The target is an acyl carrier protein from the Bacillus subtilis group. Its site is largely helical, with hydrophobic I40, M43 and V47 flanked by D38, S39, E50 and N51, and extends through a loop at N54 to I57 toward Y59 and R60.

Target sequence: MTQLALIERVKNCLQRINIVVNELNVDTVIGRGELELDSIKFMEFFVELENEFNIVIDYREIFQNGQEKSLSVLLMYLENKLNSTHV

Starting nanobody, numbered sequentially along the chain: QVQLVESGGGSVQAGGSLRLSCAASGYTSGIRIMGWFRQAPGKEREGVAALYVGSGDTYYADSVKGRFTVSLDNAKNTVYLQMNSLKPEDTALYYCAAYVELLRPGGYRTFYWYWGQGTQVTVSA

Predicted starting complex, target first:
């Protein structure tokens, strides 16, 4: 799956939880500006990602303490999870 | 497949407290998240508080953090919302919700939200 296709699917997940974004790119920081999410909105977002990609997500695996919540980190996690999702 | 029954709503003065309960029945072994959402007239439904059943991790809207506490009694499959320091802005219909995972034949996962009917909370000035 291309990175652009991943970004579009992630954007759709945000829209489903009523987060309106104009542009979403790898440099976008989750939790700033249009993407300012409180903790329950983050939970809702990860639930939407699980549904969209048919995977189980552990938030603690995606973002480390003190790490900026960039879209590039999230996309890297999703790519690894989708490539590693085999039984 | 999951039924949710809320109770504990009512009317209270600002600064007061209420405790909501939600009992789950049916296919409860697949519940991953239990929590509370609310909808005030003319507004979209919003998440209030939730917890992951396995880890016990909790999540809150910024507007309720420090005032509301979500908790779970696993033995009773019942989630609670302790609401303290209530404000008129908290007036809404409060829904219990459960996020359920079902493993289907072939290893395919299906995810569902189940909702209660809602319980009214009214906070007067």

At the start, binder I33, A50, Y52 and Y59 pack on target M43, and binder Y99 and W113 on target V47. Binder R32 and D57 form salt bridges with target E50 and R60, respectively. All structures and binding effects here are computed, not measured. Each mutant is built on, and compared with, the best design so far, called the reference. Mutations always refer to the binder.

## Mutant 1

With Y52->R, L103->I and Y112->S, predicted binding is reduced. In CDR2, R52 keeps the tyrosine's contact with target M43 and adds packing on F46, a salt bridge with E50 and a hydrogen bond to the I57 backbone. Positions 103 and 112 make no steady contact. However, the pose shifts, breaking hydrogen bonds from framework E44 and Y60 to target N18, S39 and I40, which may outweigh the gains.

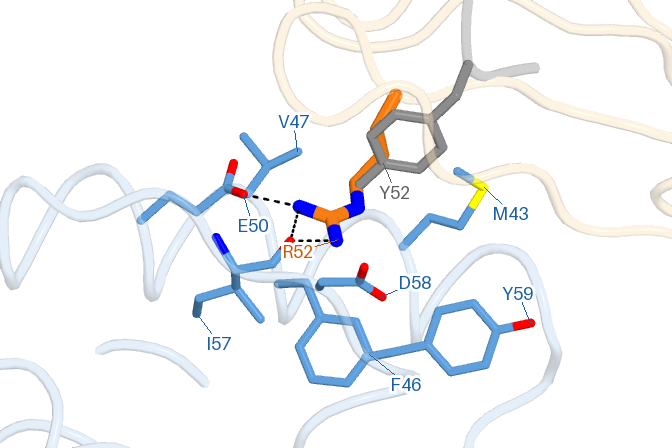
Y52->R near target M43, F46, E50 and I57, with the old side chain gray, the new one orange and target residues blue. Here and below, any dashes link polar atoms that lie close in one sampled model; the text counts only contacts that most of the models share.

## Mutant 2

R32->L, I33->T and Y108->P are predicted to impair binding severely. No reliable pose emerges, so explanations are tentative. In CDR1, leucine cannot replace the salt bridge to target E50, and threonine offers target M43 less hydrophobic surface. Y108 only grazes target N54 in the reference.

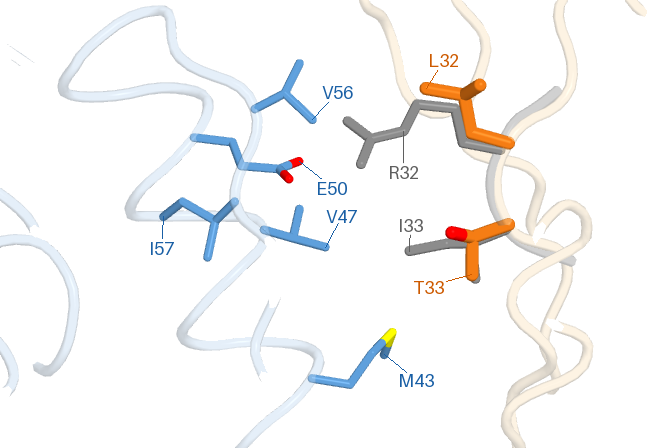
R32->L and I33->T overlaid on the reference pose, near target M43, V47 and E50.

## Mutant 3

After A50->P, Y99->F and F111->P, predicted affinity falls sharply and the placement is uncertain. In CDR3, F99 lacks the hydroxyl that bonds to target E50. The prolines, replacing a contact with target M43 and a marginal one near N51, may also strain the backbone.

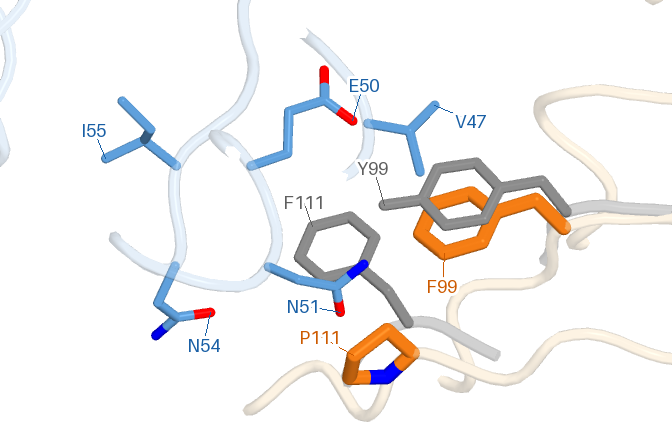
Y99->F and F111->P overlaid on the reference pose, near target V47, E50 and N51.

## Mutant 4

Combining Y52->R, R104->G and Y108->T is predicted to weaken binding. R52 again reaches beyond target M43 to pair with E50, while positions 104 and 108 have no stable contact. The pose shifts, and binder R32 loses its own bridge to that glutamate, so the arginines may compete. Framework hydrogen bonds to target N18 and S39 also disappear.

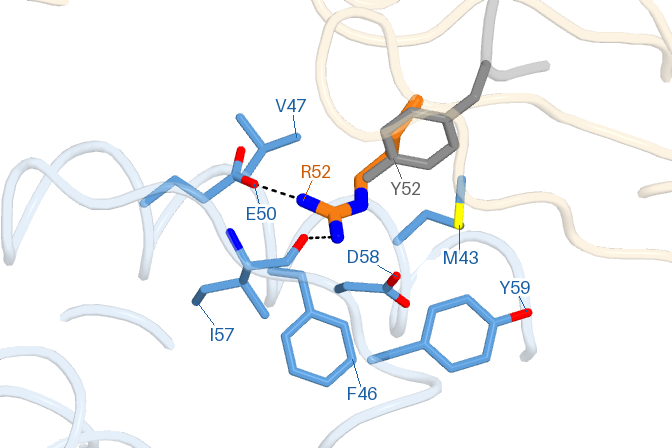
Y52->R beside target M43, F46, V47, E50 and I57.

## Mutant 5

For V53->T, S55->T and E101->L, predicted binding is weaker, with no dependable pose. In the reference, neither CDR2 residue touches the target steadily, and E101 only brushes target V56. The contacts do not explain the decline.

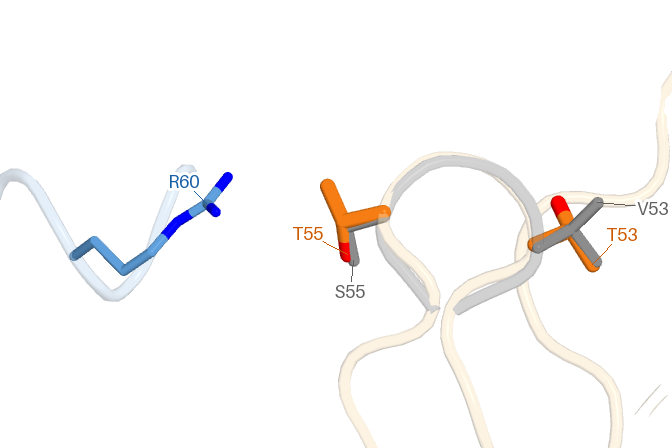
S55->T and V53->T overlaid on the reference pose, with target R60.

## Mutant 6

R32->K, Y108->E and R109->W leave predicted binding greatly reduced and the pose unresolved. Lysine keeps the charge but may not reproduce arginine's geometry at target E50. Alternatively, tryptophan may fit poorly where R109 meets target V56, or the added glutamate may be unwelcome near an acidic surface.

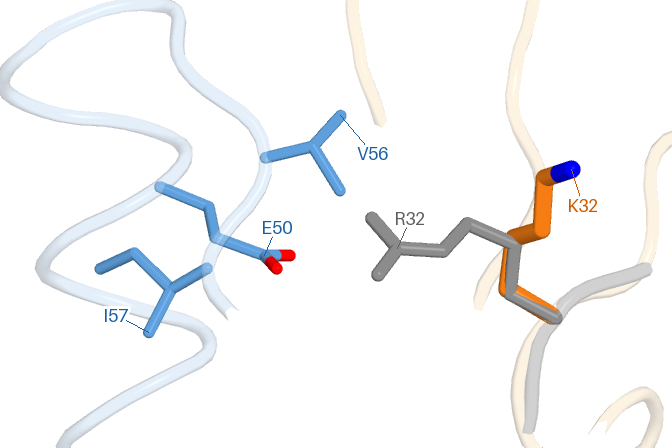
R32->K overlaid on the reference pose, near target E50, V56 and I57.

## Mutant 7

With Y52->T, G54->S and E101->L, predicted binding is improved. Binder positions 50 and 52 stop packing on target M43, S54 makes no steady contact, and L101 still just grazes target V56. Binder R109 gains a hydrogen bond to the target N54 backbone. A smaller residue at 52 or the loss of a negative charge may let the loops settle, but neither is tested alone. This becomes the reference.

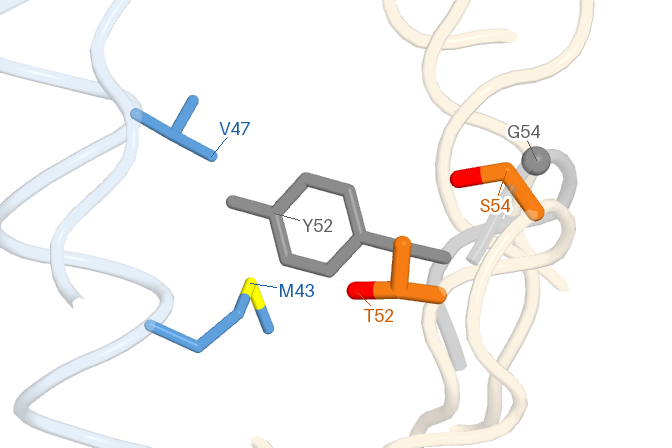
Y52->T and G54->S, with target M43 and V47.

## Mutant 8

Y108->T, F111->N and Y112->V are predicted to impair binding. Binder F111 packs on target E50 and N51 in the reference, whereas N111 hydrogen-bonds to target E48. Positions 108 and 112 remain out of contact. The pose shifts and the R32 bridge to target E50 breaks, suggesting that the ring helps hold the binder in register.

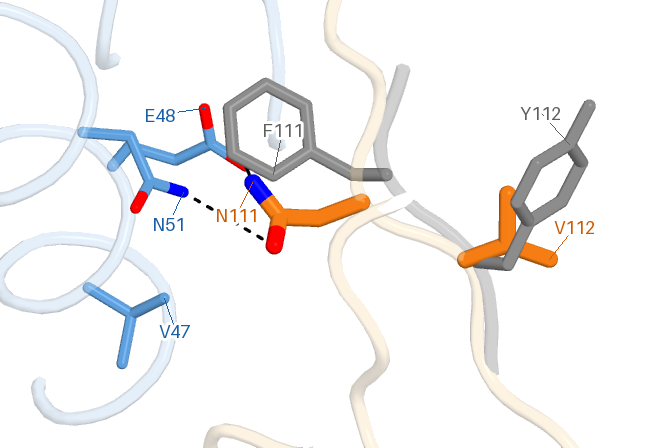
F111->N and Y112->V near target V47, E48 and N51, with the reference overlaid on the new pose.

## Mutant 9

On introducing S55->N, R104->G and Y112->I, predicted affinity rises. The longer N55 packs on target R60, which serine did not steadily reach. G104 and I112 make no lasting contact, but binder F111 spreads onto target N54 and V56. The added packing plausibly outweighs a lost hydrogen bond from binder D57 to target Y59. All three mutations join the reference.

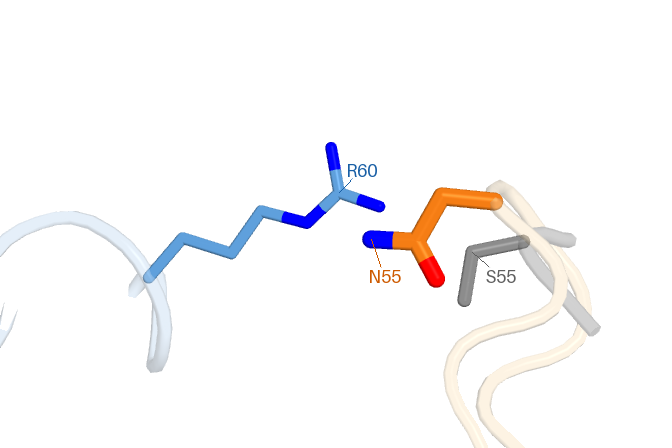
S55->N beside target R60.

## Mutant 10

R32->H, N55->W and F111->Q make predicted binding much weaker. H32 packs on target V47 instead of bridging to E50, and W55 leaves target R60 for I57 and D58. Q111 trades the patch from target E50 to V56 for R16, and binder R109 loses its bond to target N54. The new contacts apparently cannot replace the salt bridge and aromatic packing.

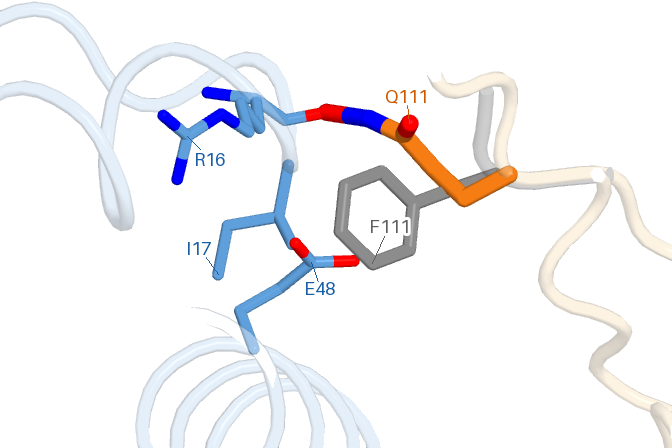
F111->Q near target R16, I17 and E48, with the reference overlaid on the new pose.

## Mutant 11

Under R32->G, I33->P and Y99->R, predicted affinity drops steeply, and no pose is trustworthy. The mutations replace both binder partners of target E50, along with the isoleucine lying on target M43 and Y59. Glycine and proline may also reshape CDR1.

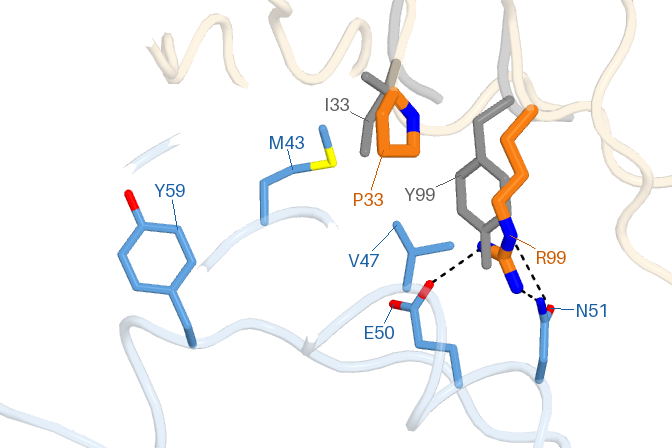
Y99->R and I33->P, with target M43, V47, E50, N51 and Y59.

## Mutant 12

D57->N, Y99->E and R109->N are predicted to weaken binding. Neutral N57 loses the salt bridge to target R60. E99 still packs on target V47 but brings a like charge to E50, where tyrosine offered a hydrogen bond. N109 bonds to target N54 through its own backbone, while binder N55 and F111 lose packing. Poorer charge matching is a likely contributor.

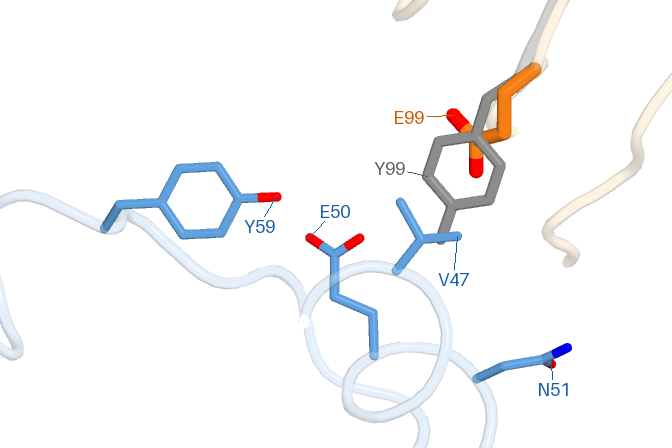
Y99->E near target V47, E50, N51 and Y59.

## Mutant 13

With N55->K, Y59->H and F111->V, predicted binding is far weaker and the placement unclear. Lysine would put a positive charge beside target R60. Histidine and valine offer less hydrophobic surface than the rings covering target I40 and M43 and the E50 to V56 patch.

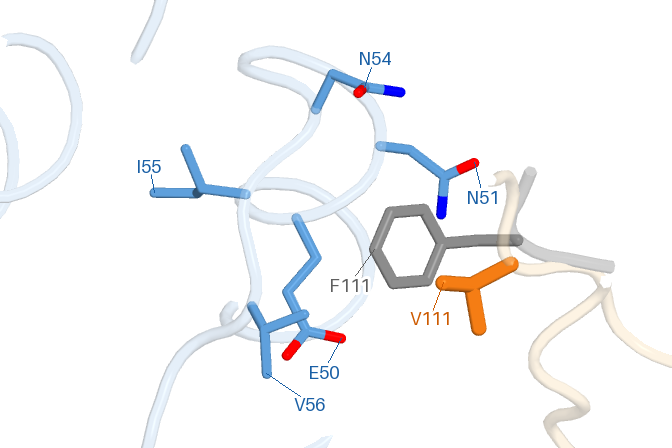
F111->V overlaid on the reference pose, near target E50, N51, N54 and V56.

## Mutant 14

I33->L, N55->S and Y59->L bring a large fall in predicted affinity. L33 keeps target M43 but loses target Y59, and S55 scarcely reaches target R60. L59 still packs on target S39, I40 and M43, yet binder D57 loses its salt bridge and binder Y60 its backbone bond to target I40. Shape seems to matter as well as hydrophobicity.

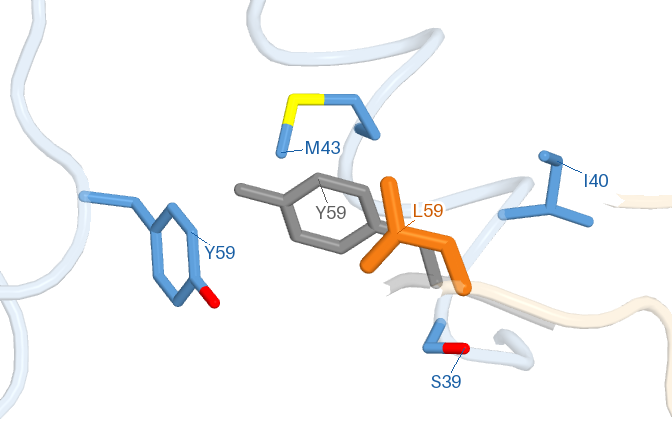
Y59->L against target S39, I40 and M43.

## Mutant 15

For N55->H, Y59->M and F111->N, predicted binding is strongly reduced, without a credible pose. Flat rings over target M43 and near N51 give way to a flexible chain and a small amide, which probably pack less well. The effect of histidine near target R60 is unknown.

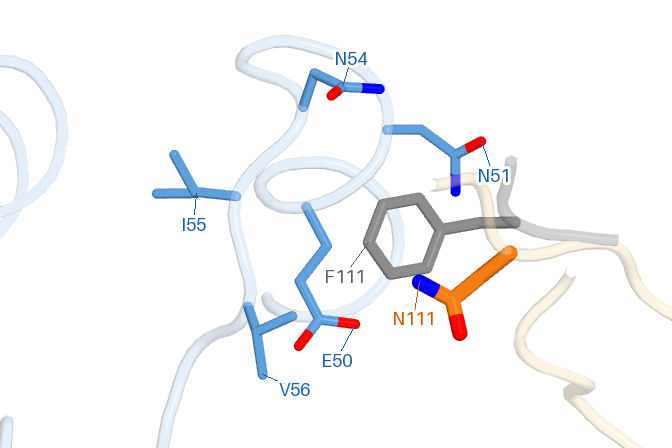
F111->N overlaid on the reference pose, near target E50, N51, N54 and V56.

## Mutant 16

D57->Y, Y59->F and L101->S are predicted to impair binding markedly. Y57 packs on target R60 but cannot form a salt bridge, while F59 retains the tyrosine's packing partners. S101 loses a faint contact with target V56, and binder R109 and F111 release target N54. These losses may matter more than the missing hydroxyl at 59.

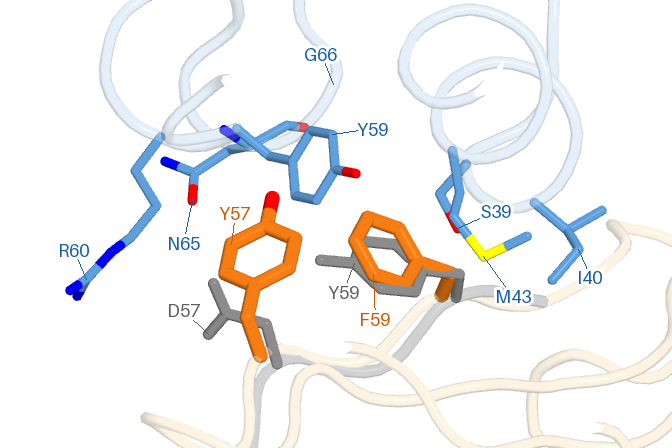
Y59->F and D57->Y near target S39, I40, M43 and R60.

## Mutant 17

When S54->G, L101->E and I112->Y restore the starting residues, predicted binding is much weaker and the pose uncertain. In the reference, only L101 even grazes the target, at V56. Direct contacts do not explain this, though loop shape or charge might.

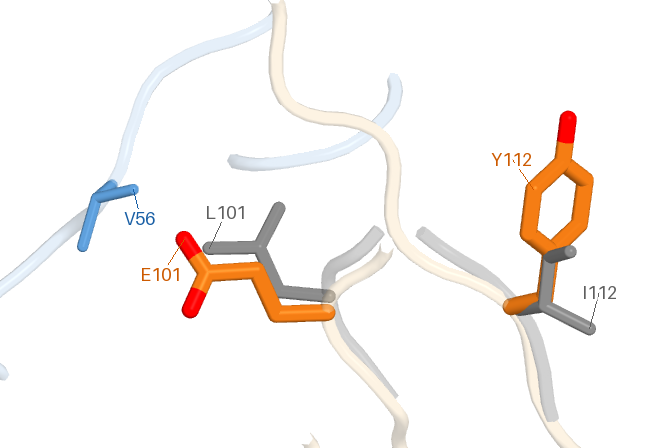
L101->E and I112->Y overlaid on the reference pose, with target V56.

## What the target wants

The best design is mutant 9, carrying Y52->T, G54->S, S55->N, E101->L, R104->G and Y112->I. Its predicted binding is far stronger than the start's, with moderate confidence in the interface.

Final sequence: QVQLVESGGGSVQAGGSLRLSCAASGYTSGIRIMGWFRQAPGKEREGVAALTVSNGDTYYADSVKGRFTVSLDNAKNTVYLQMNSLKPEDTALYYCAAYVLLLGPGGYRTFIWYWGQGTQVTVSA

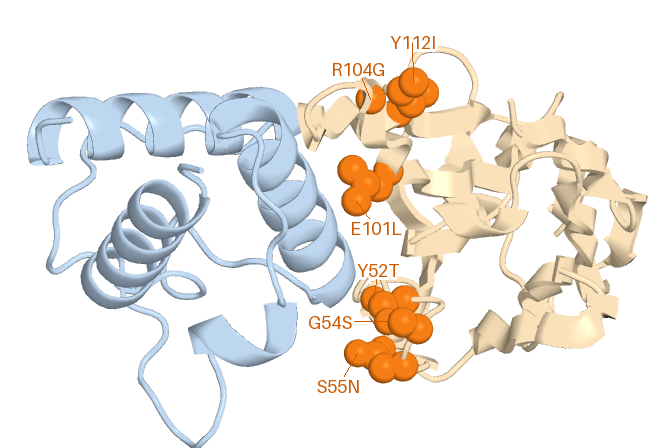
The final complex, with the target pale blue, the binder pale orange and mutated side chains as orange spheres.

Because mutations always come in groups, individual preferences are inferences. The predictions favor covering target I40, M43 and V47 with binder I33, an aromatic at 59, Y99 and W113, and laying binder F111 across target E50, N51, N54 and V56. They favor matched charges too: binder R32 and the Y99 hydroxyl at target E50, and binder D57, with N55 alongside, at target R60. Hydrogen bonds from binder E44, Y60 and R109 to target N18, S39, I40 and N54 secure the edges.

The gains come from mutating binder positions with little direct contact, along with shrinking Y52. The predictions disfavor replacing R32 or D57, putting arginine at 52 or an acid at 99, removing the ring at 111, and adding contacts at the price of a shifted pose.